Nanobody variants against a Bacteroidales SGNH hydrolase-type esterase

The target was an SGNH hydrolase-type esterase domain-containing protein from Bacteroidales.

Target sequence: MKRIFMGLLLSMFVTAAAAQEKKYTDHYYERVAQFEAEAPIGQNDIVFLGNSLTEGGRWSEFFAETQARLQKKGGAIRNRGIIGDTAEGIADRLDEITKGKPKKIFLLCGVNDISHDLTLDQIAARLENLVSRIRSESPKTKLYLQSILPFNESFKRYKNLNGKTWMVAELNVMLKQIADKYKVEFLNIYPLFLEEGTARLNPSITSDGLHLNAEGYEIWKSAIEKYVK

Starting nanobody, numbered sequentially along the chain: EVQLVESGGGLVQPGRSLTLSCAASGFTLSYYIMGWYRQAPGKQRELVAAIFGESTFYADSVKGRFTISRDNAKNSIYLQMNSLRPEDTALYYCALLEPPLDSSRLGLTLYWGQGTQVTVSS

In silico complex, binder last:
Amino acid sequence: MKRIFMGLLLSMFVTAAAAQEKKYTDHYYERVAQFEAEAPIGQNDIVFLGNSLTEGGRWSEFFAETQARLQKKGGAIRNRGIIGDTAEGIADRLDEITKGKPKKIFLLCGVNDISHDLTLDQIAARLENLVSRIRSESPKTKLYLQSILPFNESFKRYKNLNGKTWMVAELNVMLKQIADKYKVEFLNIYPLFLEEGTARLNPSITSDGLHLNAEGYEIWKSAIEKYVK
Amino acid sequence: EVQLVESGGGLVQPGRSLTLSCAASGFTLSYYIMGWYRQAPGKQRELVAAIFGESTFYADSVKGRFTISRDNAKNSIYLQMNSLRPEDTALYYCALLEPPLDSSRLGLTLYWGQGTQVTVSS
Repeated sequence: MKRIFMGLLLSMFVTAAAAQEKKYTDHYYERVAQFEAEAPIGQNDIVFLGNSLTEGGRWSEFFAETQARLQKKGGAIRNRGIIGDTAEGIADRLDEITKGKPKKIFLLCGVNDISHDLTLDQIAARLENLVSRIRSESPKTKLYLQSILPFNESFKRYKNLNGKTWMVAELNVMLKQIADKYKVEFLNIYPLFLEEGTARLNPSITSDGLHLNAEGYEIWKSAIEKYVK
Repeated sequence: EVQLVESGGGLVQPGRSLTLSCAASGFTLSYYIMGWYRQAPGKQRELVAAIFGESTFYADSVKGRFTISRDNAKNSIYLQMNSLRPEDTALYYCALLEPPLDSSRLGLTLYWGQGTQVTVSS
């Protein structure tokens, strides 16, 4: 039995390594490995889930008082953002989060799905699947679905977003409908980031037309602070 | 007038430690991917470590030996290099990158420092 078990494990490792096709970036897998090395997500945790906007957030510092209260119960604010991630990439790593049955999840994603030439219906279906899975797999978790943030094409930094500014508002309408369908709280933070009178990310709160500077993160922090308890 | 100023390089024996520093001016570094790259003679420049938000990243060759950190009050990043080996000999650069939009590409490198030499030799 031990020889067969050891042989199977070695074969599985070799087969897995040889068959490993890079579906995502090295960074994606490095982040997932970091998550697996951390203490497992538990029911006293608040999880921030998303892409580079989430990864770049200093959530435990932003919400230091909440962080301290959670730590007294053996919990923490957990950053589950990954640069470049899509709804599909989040779905493929979701089990690590939902099996922990965390207290809260703050979900924001979609801009990288837009950049991948998906239609509104395709992106909405992916986002609905993600919401549905969280609700099904962790029904006591309070899920906060955040609207997708605007971007600004005039910076000319992200070729795959060219001509797609209009999609963000349309997807946010669809996200509201998804949130209503699944009885999930929708945090419509999108308008707070707009250049006045436009659908573009305010150029004063971004360095590249997509990612936020200090002022942009302060807007986000202030908008959700009362829910991060 | 973005500036990145590295310091702390030098000649050390194998097994010893060094701390590299990078002071940034003209921007708030905590909103970018900040990283350490190195270039050994005859080799391509390679990522050693990076920091973004609450995340850190390490090349496999330095994992467990090197630690990147950030001090927001000093607008600086550091690289603690322990258990140095001759193959760590390189010119070390502090770099400012923007995060990539697409998961299949590295971020755009906006600025590099001048570099600080680390030589590990008996």

All structures and binding outcomes described here were computed predictions, not measurements.

(1) The mutation L110K was made in CDR3 of the nanobody, and predicted binding was stronger than for the starting design. Leucine had only grazed target R157, and lysine placed a positive charge near that arginine, which would ordinarily be unfavorable. The local contacts therefore did not explain the gain, although a new hydrogen bond from the backbone of nanobody S30 to target R58 may have contributed. This variant became the working design.

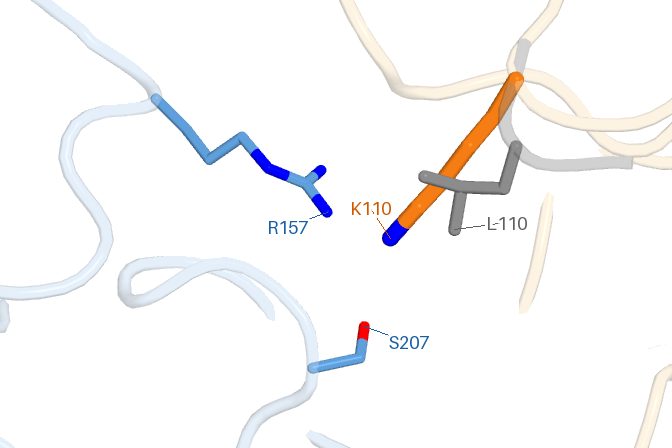
L110K beside target R157 and S207, with the old side chain in gray, the new one in orange and target residues in blue. Dashes in these pictures mark polar contacts in a single prediction; the text follows the consensus of the predictions, so the two can differ.

(2) P99L and P100W were introduced together in CDR3, and predicted affinity fell relative to the working design. Nanobody P99 had rested against target H211 and made a backbone hydrogen bond to target Y158. Leucine contacted target I83 and H211, but its backbone bonded to target R157 instead. At position 100, proline had brushed target I83, and the much larger tryptophan made only glancing contacts with target I83, G84 and Y158. Replacing two prolines with bulky residues may have altered the loop's shape, but neither mutation could be blamed individually. Both were discarded.

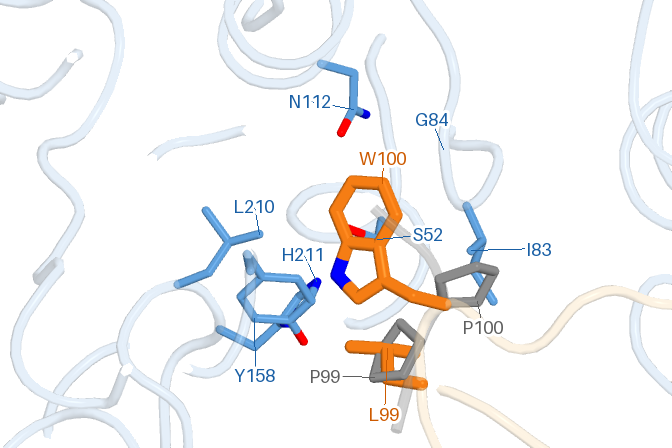
P99L and P100W with nearby target residues, including I83, G84, Y158 and H211.

(3) Y31F, in CDR1, was predicted to be damaging. Tyrosine had lain against target R58, N213, A214 and Y217, and phenylalanine kept these partners while adding target F62. Lost packing thus did not account for the result. The tyrosine hydroxyl may suit this partly polar patch better than a bare ring does. Y31 was retained.

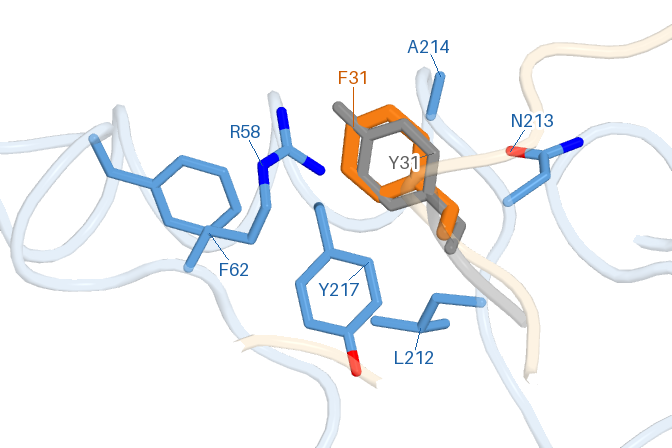
Y31F among target R58, F62, L212, N213, A214 and Y217.

(4) With S30E in CDR1, predicted binding was much weaker. Serine had sat against target R58 and hydrogen-bonded to it through both backbone and side chain. Glutamate replaced these interactions with a salt bridge to the same arginine, and nanobody K110 was no longer close to target R157. Both changes looked electrostatically favorable, which suggested that the close fit of the small serine mattered more than charge pairing. The mutation was not kept.

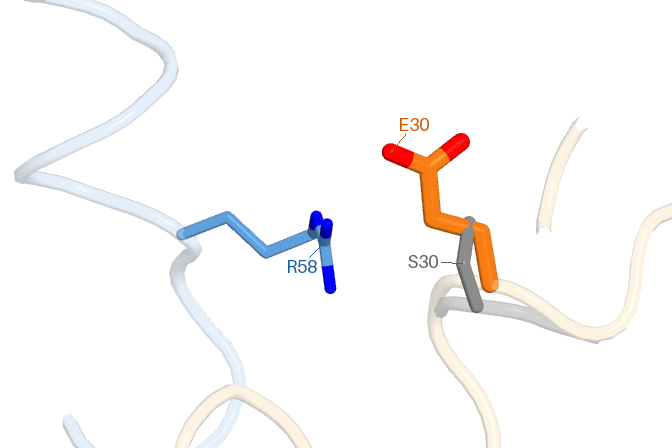
S30E next to target R58.

(5) S30M in CDR1 was combined with F52L in CDR2, and predicted affinity fell sharply. In the working design, nanobody S30 had hydrogen-bonded to target R58, and the ring of nanobody F52 had covered target S52, E55, G56 and I83. The variant could not be placed reliably on the target, so its contacts were unknown. Methionine lacks the serine hydroxyl and leucine lacks a broad aromatic face, and either loss could have been responsible. The pair was dropped.

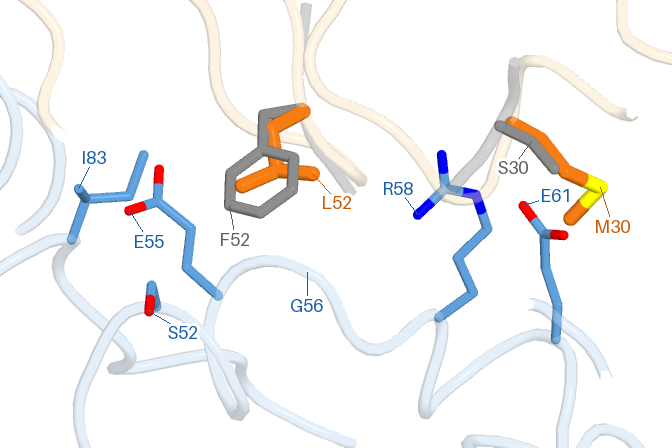
S30M and F52L with target S52, E55, G56, R58, E61 and I83.

(6) The CDR2 mutation S55D greatly reduced predicted binding. Serine had contacted target R31 and formed a hydrogen bond with target E55. No dependable binding geometry emerged for the variant. A plausible cause was that aspartate set a negative charge against the target glutamate, where serine had offered a hydrogen-bond donor. S55 stayed in the working design.

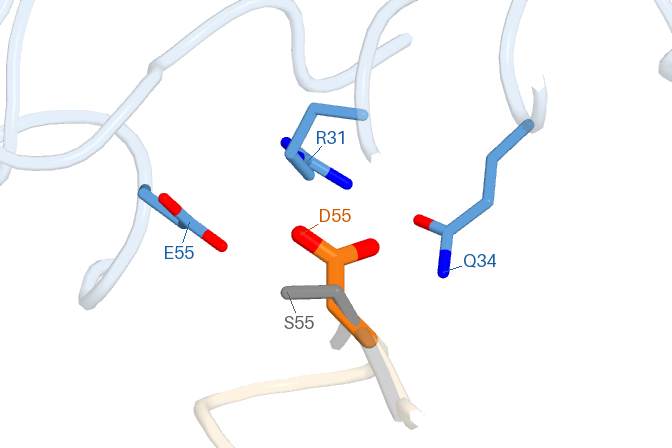
S55D laid onto the working design's pose, with target R31, Q34 and E55.

(7) S103P, in CDR3, was predicted to be severely damaging. Serine had made only marginal contact with target T25, and the variant's position on the target was uncertain. So small a contact seemed insufficient to explain the loss. Proline restricts backbone angles and removes the amide hydrogen, so it may have been incompatible with the bound shape of the loop here. Serine was retained.

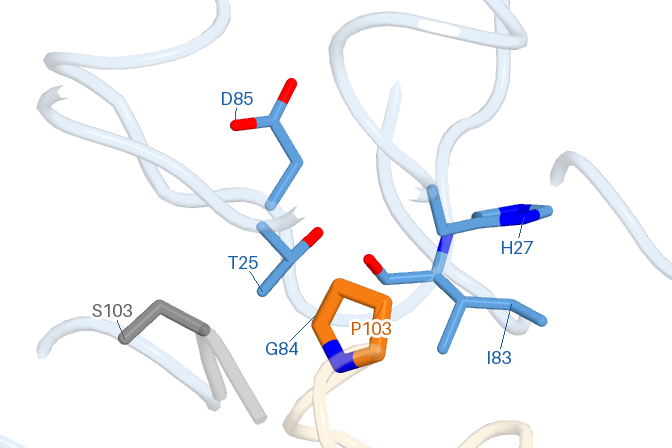
S103P superimposed on the working design's pose, with target T25, H27, I83, G84 and D85.

(8) When E54H was introduced in CDR2, predicted affinity dropped steeply. Glutamate had lain along target R58 and hydrogen-bonded to both the backbone and the side chain of target S60. The modelled histidine complex was too uncertain for contacts to be assigned. A carboxylate can accept hydrogen bonds through both oxygens, an arrangement that an imidazole ring probably could not reproduce. The variant was set aside.

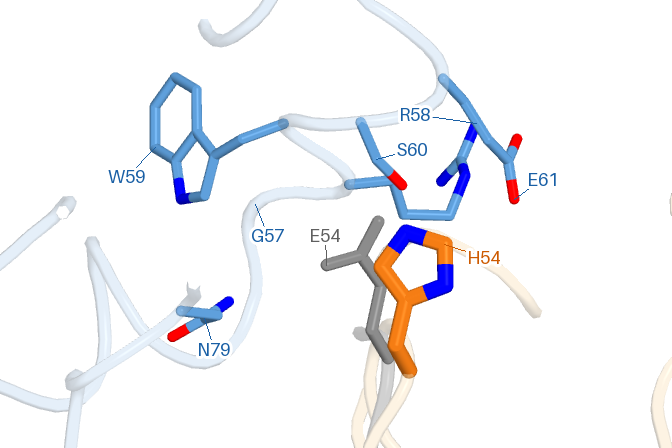
E54H overlaid on the working design's pose, with target G57, R58, W59, S60, E61 and N79.

(9) E54T, at the same CDR2 position, left predicted binding far weaker than that of the working design. Again no reliable complex was obtained, so the fate of the contacts with target R58 and S60 could not be seen. Threonine can form hydrogen bonds, but it is short, branched and neutral. Together with the histidine result, this suggested that the site needed the reach of glutamate, its carboxylate, or both. E54 was kept.

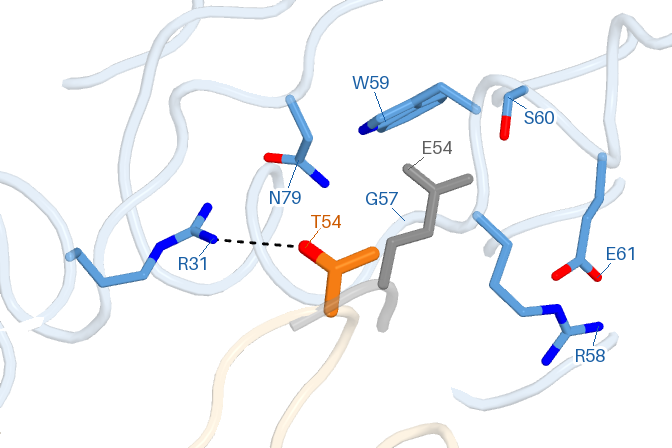
E54T with surrounding target residues, including R58, S60 and E61.

(10) P100S was made on its own in CDR3, and predicted affinity rose. Proline and serine each only skimmed target I83, so the contacts offered no explanation. A small, less constrained residue may have let the loop settle more comfortably. Unlike the earlier variant with tryptophan at this position, this one added no bulk and left nanobody P99 intact. P100S joined L110K in the working design.

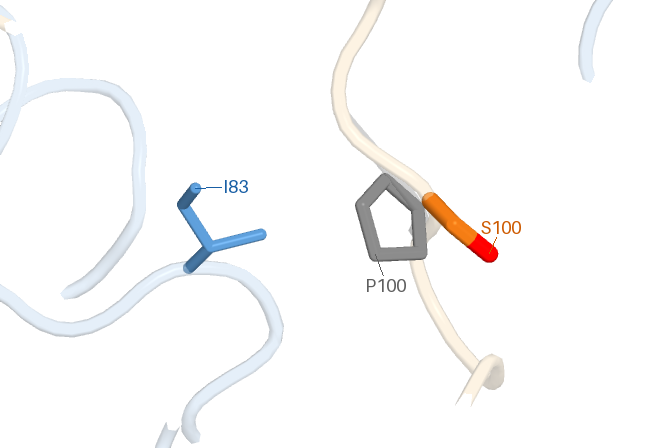
P100S beside target I83.

(11) T109P, also in CDR3, was predicted to be advantageous. Neither threonine nor proline made a persistent contact with the target, so the effect was presumably indirect. Proline may have stiffened this part of the loop in a shape suited to the interface, and the contrast with S103P suggested that such a restraint depended on its location. The mutation was carried forward.

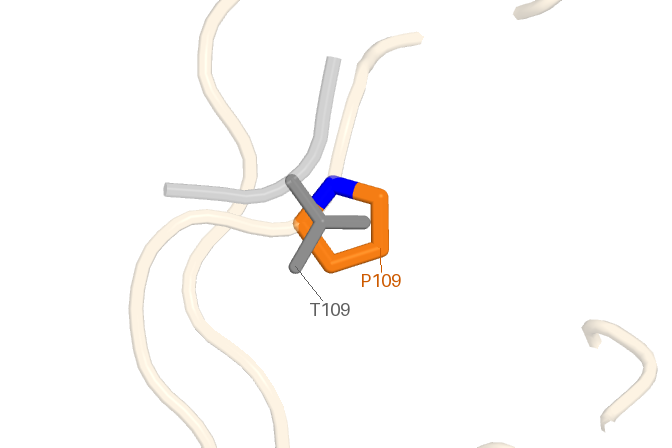
T109P, with no target residue close enough to be drawn.

(12) I33L in CDR1 and S104H in CDR3 were applied together, and predicted binding was improved. Position 33 stayed in faint contact with target I83. Nanobody S104 had rested against target D26, whereas histidine touched target T25 and D26 only lightly. The new contacts arose elsewhere: nanobody F52 met target S52, nanobody P99 met target I83, and nanobody D102 hydrogen-bonded to target N160. The loops may have adjusted their seating, but the benefit could not be assigned to either mutation alone. Both entered the working design.

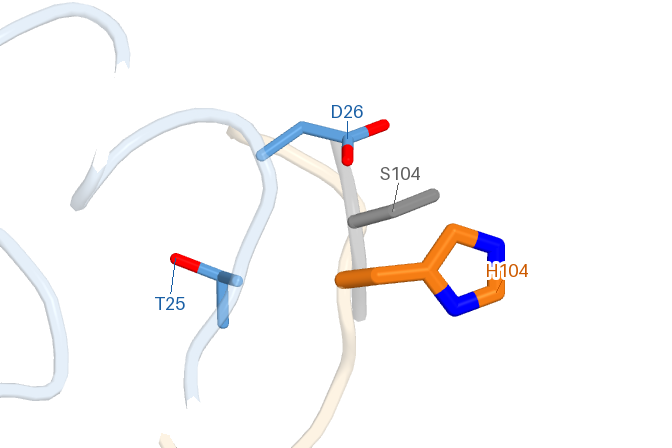
S104H near target T25 and D26.

(13) The CDR1 mutation S30I made predicted binding much weaker. Isoleucine still touched target R58 but lacked the backbone and side-chain hydrogen bonds that serine had made to it. Nanobody Y31 also lost contact with target F62, nanobody F57 lost contact with target R31, and nanobody framework residue N72 lost its hydrogen bond to target E61. A branched, nonpolar side chain here appeared to disturb the interface well beyond its own site. The variant was discarded.

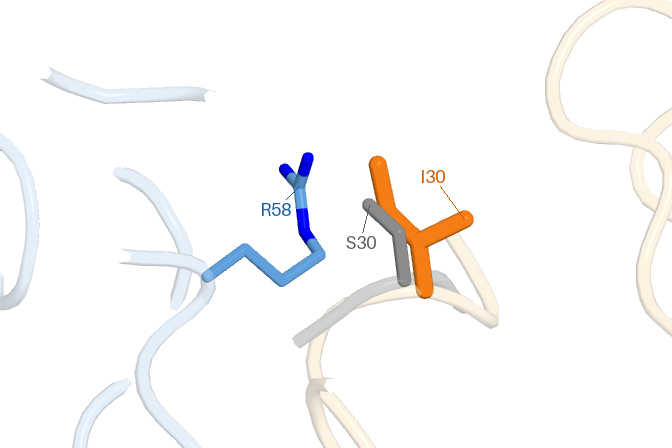
S30I next to target R58.

(14) D102H, in CDR3, left predicted binding essentially unchanged. Aspartate had hydrogen-bonded to target N160. Histidine preserved that bond, added one to the backbone of target S115, and lay against target S115, H116 and N160. The extra contacts brought no evident benefit, perhaps because they were offset by the cost of removing water from polar groups. The working design kept D102.

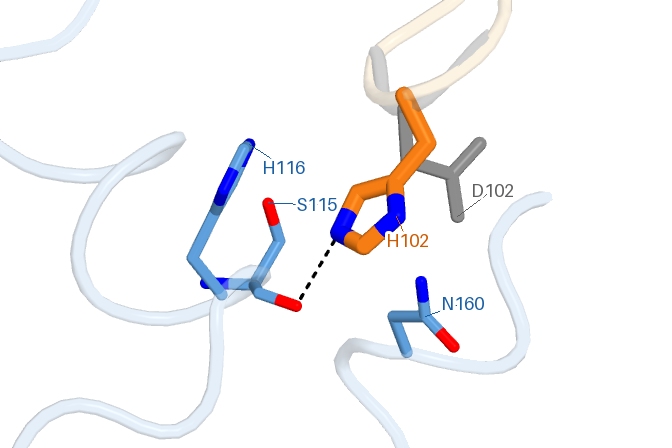
D102H with target S115, H116 and N160.

(15) S30E was made again, now in the updated working design, and predicted affinity fell by a wide margin. Glutamate contacted target R58 and formed a salt bridge with it, but the hydrogen bonds made by serine were gone. Hydrogen bonds from nanobody Y31 to target R58, nanobody N72 to target E61, and nanobody K110 to the backbone of target S207 also disappeared. In both backgrounds, then, an opposite charge seemed a poor substitute for the geometry of serine. The mutation was not adopted.

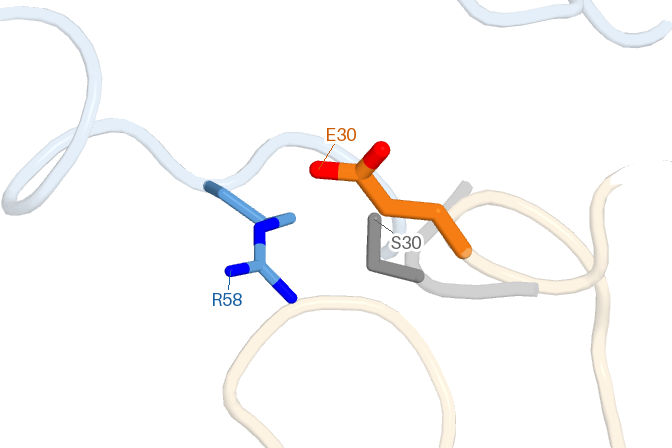
S30E alongside target R58.

The best design overall was variant 12, which carried I33L, P100S, S104H, T109P and L110K. Its predicted binding was far stronger than that of the starting design, and its interface was modelled with confidence.

Final sequence: EVQLVESGGGLVQPGRSLTLSCAASGFTLSYYLMGWYRQAPGKQRELVAAIFGESTFYADSVKGRFTISRDNAKNSIYLQMNSLRPEDTALYYCALLEPSLDSHRLGLPKYWGQGTQVTVSS

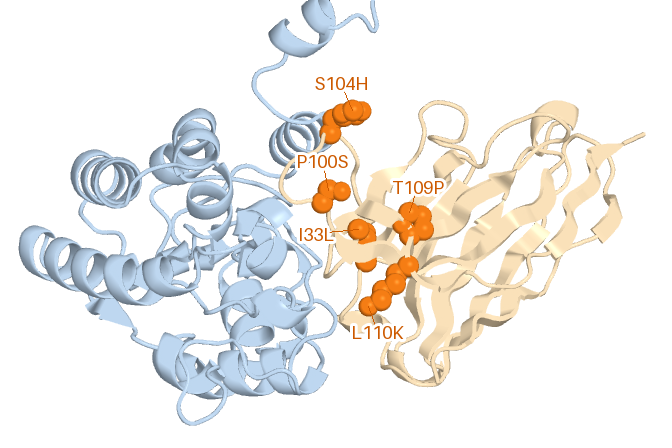
The whole final complex, with the target in pale blue, the nanobody in pale orange and side chains that differ from the start as orange spheres.

Taken together, the predictions favored closely fitted polar contacts from CDR1 and CDR2. These came from a small serine at nanobody position 30 hydrogen-bonded to target R58, a glutamate at 54 reaching target S60, and a neutral hydrogen-bond donor at 55 facing target E55. Tyrosine was preferred to phenylalanine at 31, where in the final design it hydrogen-bonded to target R58 and lay against target F62, N213, A214 and Y217.

The modelled interface also rested on residues that were not varied singly. Aromatic nanobody residues Y32, F52 and F57 covered target surfaces around S207, I83 and H27, respectively. In CDR3, E98 formed a salt bridge with target R157, P99 engaged target I83, Y158 and H211, L101 sat against target Y158, L161 and L210, and L106 met target H27 and I83.

The favored mutations lay mostly at lightly contacting CDR3 positions: serine at 100, proline at 109, lysine at 110, and histidine at 104 together with leucine at CDR1 position 33. Either aspartate or histidine was tolerated at 102. The predictions argued against larger side chains at 30, even one forming a salt bridge, and against histidine or threonine at 54, aspartate at 55, proline at 103 and the bulky pair P99L and P100W.